Side-chain replacements in an antibody Fv directed at an OB fold domain

The target, an Ssb-like OB fold domain from a single-stranded DNA binding protein, has the sequence: MKISELKPGTGNATIELAEVTAIEEPRDVLTRFGKKTRVANATIKDESGEITLSLWGDDINRIAIGDKIKIENGWVSEFRGSPQISAGKYGKITKVE

The starting antibody Fv, numbered sequentially along each chain, is: VH: QVQLVQSGAEVKKPGSSVKVSCKASGGNFRNYEFSWVRQAPGQGLEWMGGIILFIRIINYAQKFQGRVTITADESTSTAYMELSSLRSEDTAVYYCARSNVNIEEPPEAVWGKGTTVTVSS VL: QSVLTQPPSVSAAPGQKVTISCSGSSSKLELGEFSWYQQLPGTAPKLLIYDNNKRYSGIPDRFSGSKSGTSATLGITGLQTGDEADYYCGTEDERPDDAEVFGGGTKLTVL

The site includes a strand and loop running from target Arg27 to Lys36, an aromatic surface formed by Trp56, Trp75 and Phe79, and a loop bearing Gly88, Lys89 and Tyr90. All structures and binding effects described here are computed, and none is measured. Each step modifies the parent, meaning the best design so far.

The first step is light Glu92→Phe + Ala99→Met. Glu92 pairs with target Lys89 and rests on Phe33, while Ala99 grazes target Arg32 and Phe33. Following these replacements, predicted binding is greatly reduced. No reliable pose emerges, so a lost salt bridge and crowding are only possible explanations.

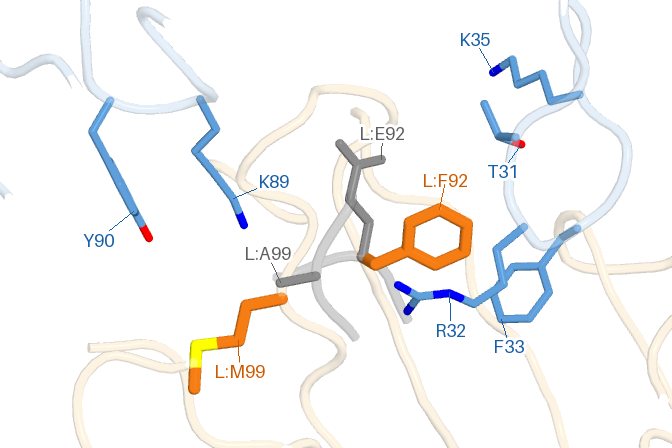
Light Glu92→Phe + Ala99→Met near target Arg32, Phe33 and Lys89, with old side chains gray, new ones orange and target residues blue. Here and below, any dashes link polar atoms that lie close in one sampled model; only those that persist from model to model count as bonds in the text.

Light Asp97→Tyr changes a CDR-L3 residue that only brushes target Trp75. Here predicted binding gets better, and the design becomes the parent. The tyrosine lies against target Trp56, although removing a carboxylate from this aromatic neighborhood may matter as much as adding a ring.

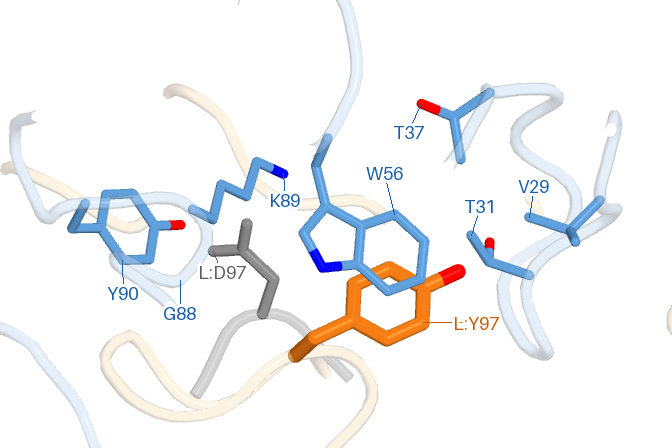
Light Asp97→Tyr near target Trp56, Gly88 and Lys89.

Next comes heavy Leu53→Arg + light Lys28→Gly + light Arg95→Lys + light Tyr97→Asp. The old residues contact target Phe79, Tyr90, Trp75 and Trp56, respectively. The prediction is that binding is sharply down. The complex cannot be modelled with confidence; reversing the previous gain and charging a nonpolar contact may both contribute.

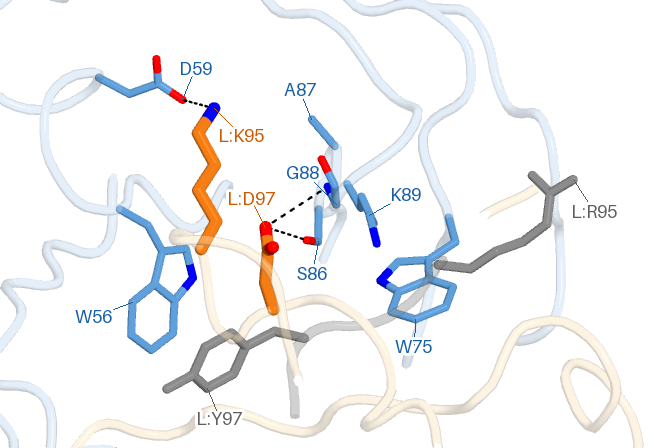
Light Tyr97→Asp + Arg95→Lys near target Trp56, Trp75 and Gly88.

In heavy Glu33→Asp + light Pro96→Ile, the glutamate pairs with target Arg32 and the proline sits on target Trp75. Relative to the parent, the pair is predicted to favor complex formation, and it is carried forward. Both contacts persist, and light Tyr97 now reaches target Gly88. A shorter acid or a freer CDR-L3 backbone may fit better, but their effects cannot be separated.

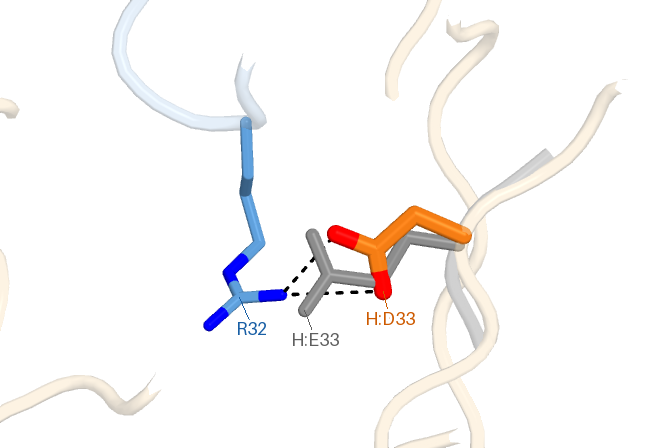
Heavy Glu33→Asp beside target Arg32.

Heavy Ile55→Lys + light Arg95→Ser alters an isoleucine lying on target Val39 and Trp56, and an arginine touching target Asn12 and Trp75. With these replacements, the Fv is expected to bind far worse. Lys55 shifts toward target Val29 and Leu30, losing the backbone hydrogen bond to Asn41, while Ser95 makes little contact. A charge probably suits this nonpolar patch poorly.

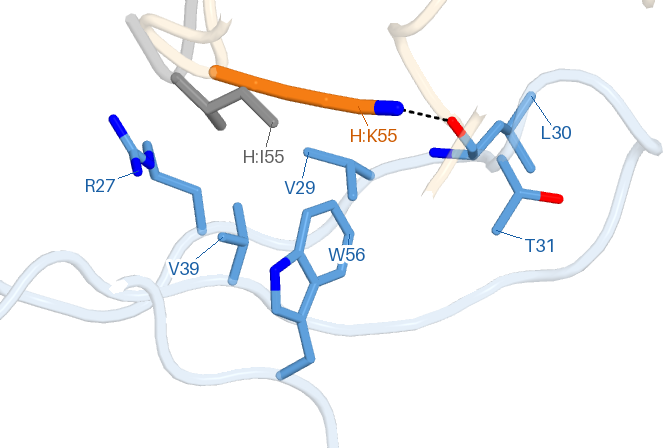
Heavy Ile55→Lys among target Val29, Leu30, Val39 and Trp56.

The following step is heavy Phe54→Gly + heavy Ser99→Tyr + light Ala99→Ile + light Glu100→Asp. Phe54 covers target Arg27 and Val29, and the other three lie by target Arg32, with Glu100 forming a salt bridge. The computed effect is strongly unfavorable for binding. Tyr99 and Asp100 preserve their contacts, but Ile99 finds no stable partner and Gly54 keeps only a backbone hydrogen bond. Losing the ring is one plausible cost.

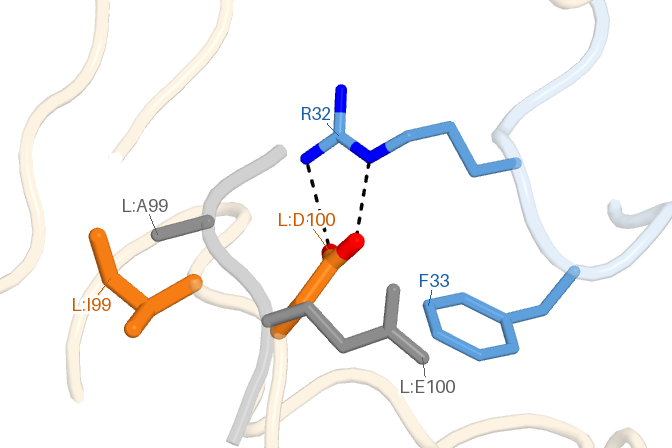
Light Glu100→Asp + Ala99→Ile near target Arg32 and Phe33.

Light Tyr97→Phe + Asp98→Phe replaces a ring on target Trp56 and Gly88 and an acid paired with target Arg32. Following the change, predicted binding is essentially unaltered, and the parent stands. Phe97 packs much as tyrosine does, while Phe98 meets target Val29, Thr31 and Trp56, perhaps offsetting the lost salt bridge.

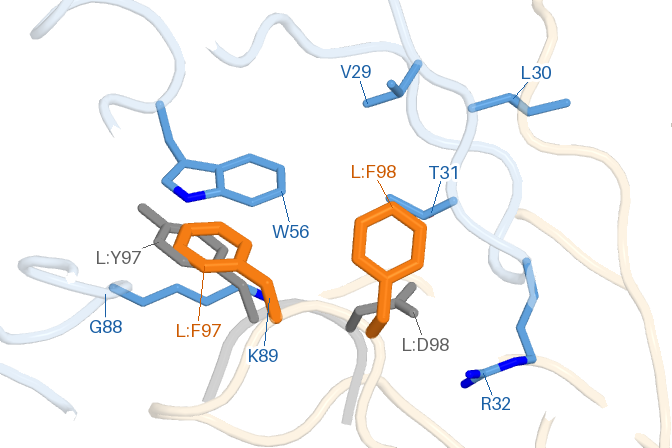
Light Tyr97→Phe + Asp98→Phe near target Val29, Thr31, Arg32 and Trp56.

Heavy Asn59→Gln + Ile103→Val + Pro107→Leu is then combined with light Gly32→Asn. Ile103 lies along target Asp28 to Leu30 and Lys36, and Pro107 on Leu30; Asn59 skims target Trp75 and Ser77, and Gly32 skims Lys89. For this set, modelled binding gets better, giving a new parent. Val103 keeps its partners, Leu107 adds target Arg32, and Asn32 and the backbones of light Asp93 and Arg95 hydrogen-bond to target Lys89. These additions may jointly explain the gain.

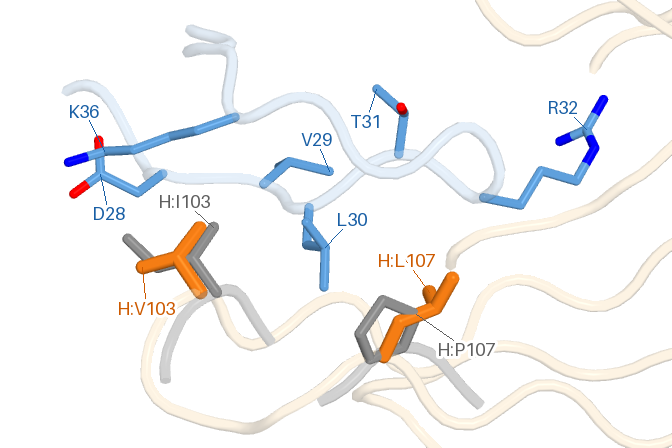
Heavy Ile103→Val + Pro107→Leu near target Val29, Leu30, Arg32 and Lys36.

In heavy Arg56→Leu + light Ile96→Arg, Arg56 pairs with target Glu24 and rests on Phe79, while Ile96 contacts target Trp75. Binding is predicted to go down. Both new residues still meet the aromatic rings, so the missing Glu24 salt bridge is a likely, though unisolated, cause.

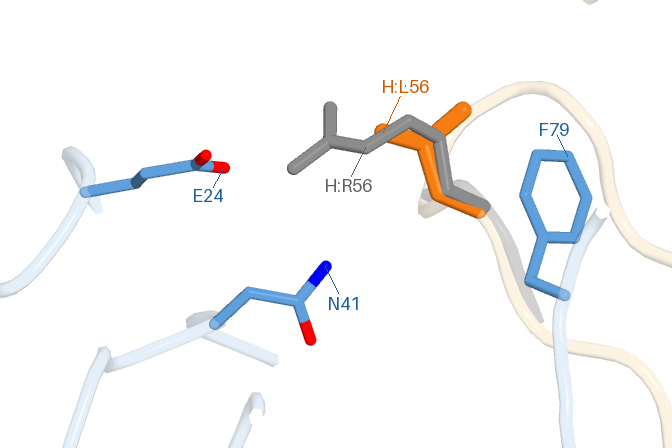
Heavy Arg56→Leu near target Glu24, Asn41 and Phe79.

Heavy Phe54→Leu + Val101→Ile is tried with light Tyr97→Gly + Asp98→Met. The heavy residues contact target Arg27 and Val29–Leu30, respectively; Tyr97 spans target Trp56, Gly88 and Lys89, and Asp98 pairs with Arg32. Relative to the parent, predicted complex formation seems unaffected, and nothing is retained. The heavy replacements keep their contacts, but Gly97 has no lasting partner and Met98 holds Arg32 only through its backbone. The contacts do not explain this tolerance, which suggests that the ring at light 97 is dispensable.

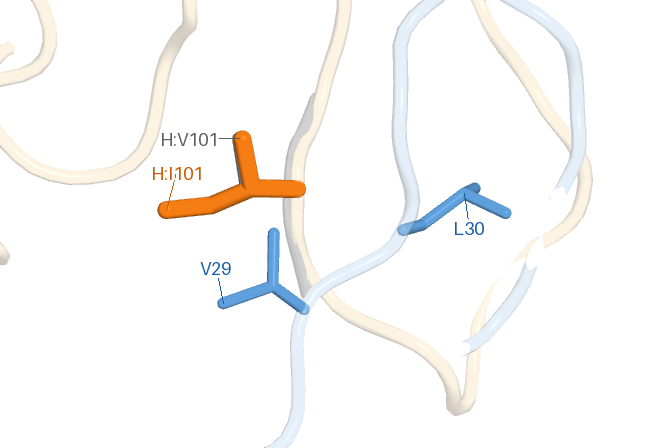
Heavy Val101→Ile beside target Val29 and Leu30.

Heavy Phe54→Leu recurs with light Ser35→Arg + Thr91→Tyr + Ile96→Leu. Phe54 lies on target Arg27 and Ile96 on Trp75, while Ser35 and Thr91 sit at the edge of target Phe33. If these changes are made, the Fv is expected to bind worse. The leucines keep their contacts and Tyr91 adds little. Arg35 hydrogen-bonds to the backbone of target Arg32 but brings like charges together, which may outweigh that bond.

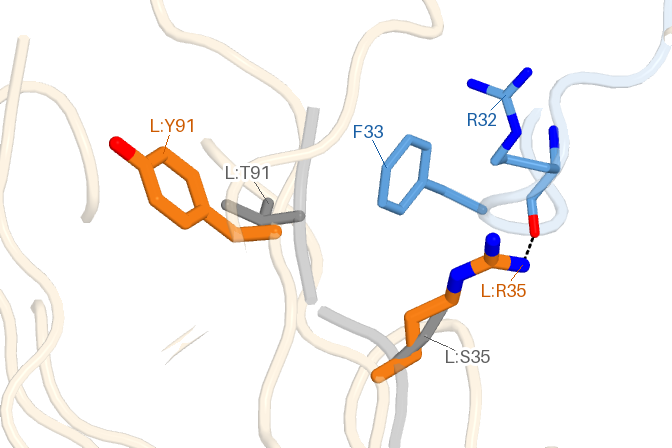
Light Ser35→Arg + Thr91→Tyr near target Arg32 and Phe33.

Another step joins heavy Ile57→Met to light Asp93→Glu + Glu94→Trp + Asp98→Ser. Ile57 contacts target Trp56, the Asp93 backbone bonds to target Lys89, Glu94 grazes Lys89 and Tyr90, and Asp98 pairs with Arg32. The predicted effect is favorable for binding, and this design becomes the parent. Met57 stays on Trp56, Glu93 disengages, and Ser98 hydrogen-bonds to Arg32. Trp94 rests on Tyr90 and makes a backbone bond with Lys89, a plausible contributor to the shared gain.

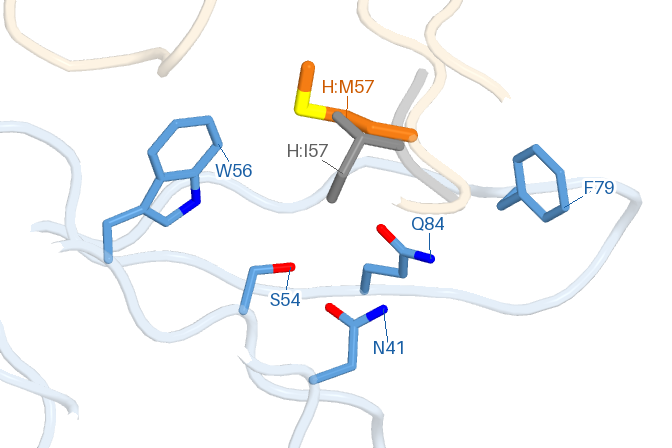
Heavy Ile57→Met near target Trp56, Phe79 and Gln84.

Heavy Phe54→Ser + Ile58→Phe accompanies light Tyr50→Gly + Glu100→Phe. Phe54 covers target Arg27 and Val29, Ile58 meets Phe79, Tyr50 meets Gly34, and Glu100 pairs with Arg32 beside Phe33. Following these replacements, modelled binding is greatly reduced. Both new phenylalanines find aromatic partners, but the packing at heavy 54 and light 50 largely disappears, as does the salt bridge. The losses probably add up.

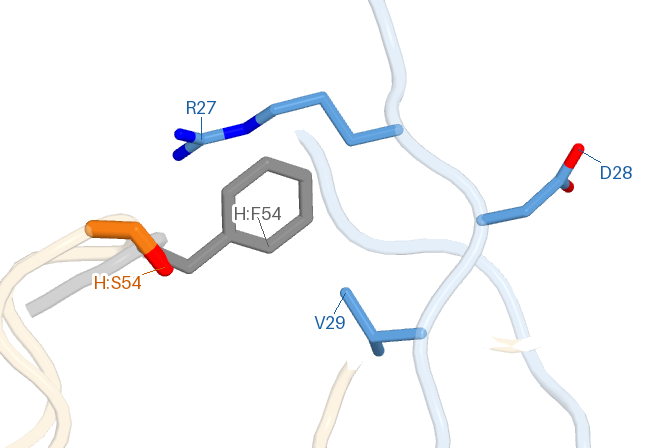
Heavy Phe54→Ser near target Arg27, Asp28 and Val29.

Light Tyr50→Asn alone changes the framework ring lying on target Gly34. In this case predicted binding stays about where it was, so the parent remains. Asparagine touches target Phe33 and hydrogen-bonds to the Arg32 backbone, apparently an even exchange.

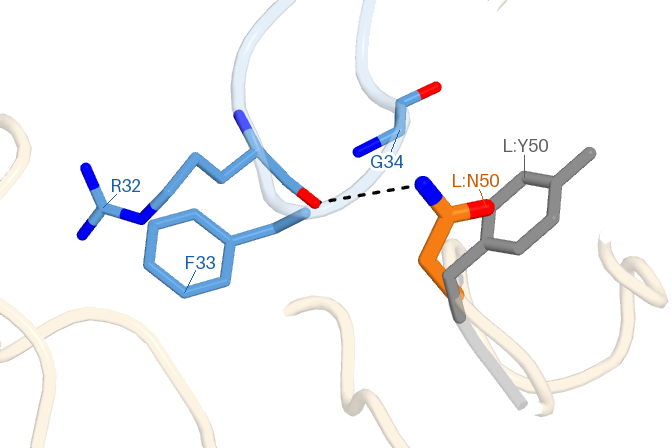
Light Tyr50→Asn near target Arg32, Phe33 and Gly34.

Heavy Ile55→Thr + Val103→Ile is paired with light Ser35→Phe + Ile96→Leu. Ile55 lies on target Val39 and Trp56, Val103 along Asp28 to Leu30 and Lys36, Ser35 near Arg32 and Phe33, and Ile96 on Trp75. The prediction puts binding far down. Thr55 loses Trp56, Ile103 loses a backbone bond to Lys36, Phe35 meets Phe33, and Leu96 stays on Trp75. Earlier parents accommodate Ile103, so the smaller, more polar Thr55 or the bulky Phe35 is more suspect.

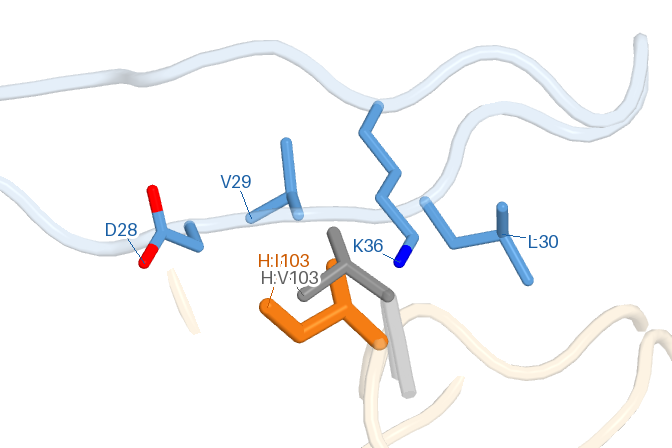
Heavy Val103→Ile near target Asp28, Val29, Leu30 and Lys36.

In heavy Leu107→Phe + light Leu31→Tyr + light Ser35→Ile + light Tyr97→Ile, Leu107 contacts target Leu30 and the Leu31 backbone bonds to Tyr90. Ser35 borders target Phe33, and Tyr97 spans Trp56, Gly88 and Lys89. Compared with the parent, predicted complex formation is about the same, and the set is not kept. Phe107 moves to target Arg32 and Gly34, Tyr31 loses the bond, Ile35 gains Phe33, and Ile97 retains Trp56 and Gly88. Gains and losses appear to balance.

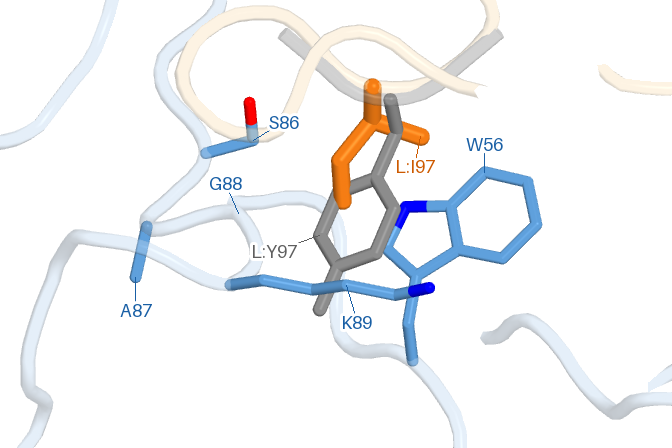
Light Tyr97→Ile near target Trp56, Gly88 and Lys89.

Heavy Phe54→Leu is also combined with light Leu29→Phe + Glu33→Ser + Arg95→Asn. Phe54 covers target Arg27 and Val29, Glu33 touches Lys35 and pairs with Lys89, and Leu29 and Arg95 lightly contact Tyr90 and the Trp75 region, respectively. With these changes, the Fv is expected to bind worse. Leu54 keeps only its packing on Arg27, while Phe29 and Asn95 offer little. Since Leu54 is tolerated in an earlier step, the Lys89 salt bridge lost with Ser33 may matter more.

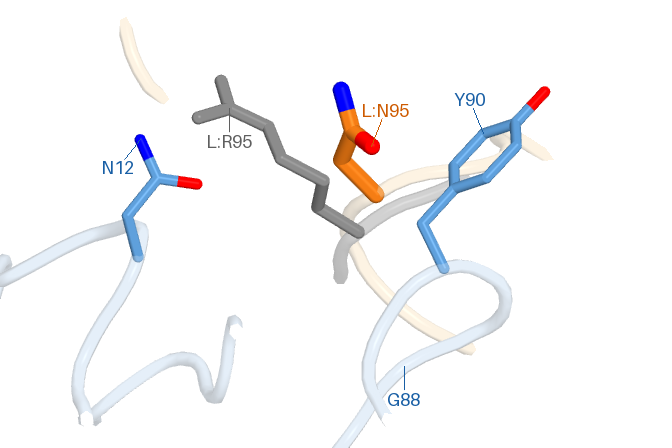
Light Arg95→Asn near target Asn12, Gly88 and Tyr90.

The best design overall is the parent produced by the step containing light Glu94→Trp, and it is predicted to bind far better than the start. It carries heavy Asp33, Met57, Gln59, Val103 and Leu107, with light Asn32, Glu93, Trp94, Ile96, Tyr97 and Ser98.

Its sequence is: VH: QVQLVQSGAEVKKPGSSVKVSCKASGGNFRNYDFSWVRQAPGQGLEWMGGIILFIRMIQYAQKFQGRVTITADESTSTAYMELSSLRSEDTAVYYCARSNVNVEEPLEAVWGKGTTVTVSS VL: QSVLTQPPSVSAAPGQKVTISCSGSSSKLELNEFSWYQQLPGTAPKLLIYDNNKRYSGIPDRFSGSKSGTSATLGITGLQTGDEADYYCGTEEWRIYSAEVFGGGTKLTVL

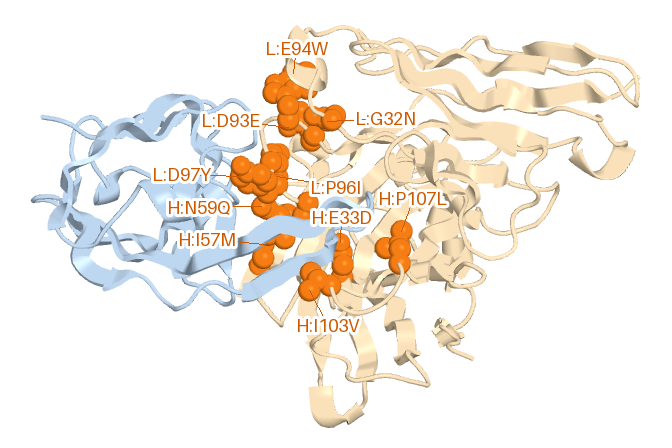
The final complex, with the target pale blue, the binder pale orange and side chains that differ from the start as orange spheres.

The predictions favor complementary charges around a nonpolar center, although most positions are tested only in combination. Target Arg32 is best met by acids at heavy 33 and light 100, Lys89 by glutamates at light 33 and 92, and Glu24 by heavy Arg56. Hydrophobic side chains at heavy 53 to 55, 57 and 58 cover target Arg27, Val29, Val39, Trp56 and Phe79, while aliphatic residues at heavy 101, 103 and 107 follow the strand around target Leu30. In CDR-L3, the favored design places Trp94 on target Tyr90 and Ile96 on Trp75. Light 97 accepts several uncharged residues, light 98 needs no acid, and light 50 accepts tyrosine or asparagine. The changes to avoid, on these predictions, are aspartate at light 97, glycine or serine at heavy 54, polar or charged residues at heavy 55, added positive charge beside target Arg32, and removal of the salt bridges made by heavy 56 and light 33, 92 and 100.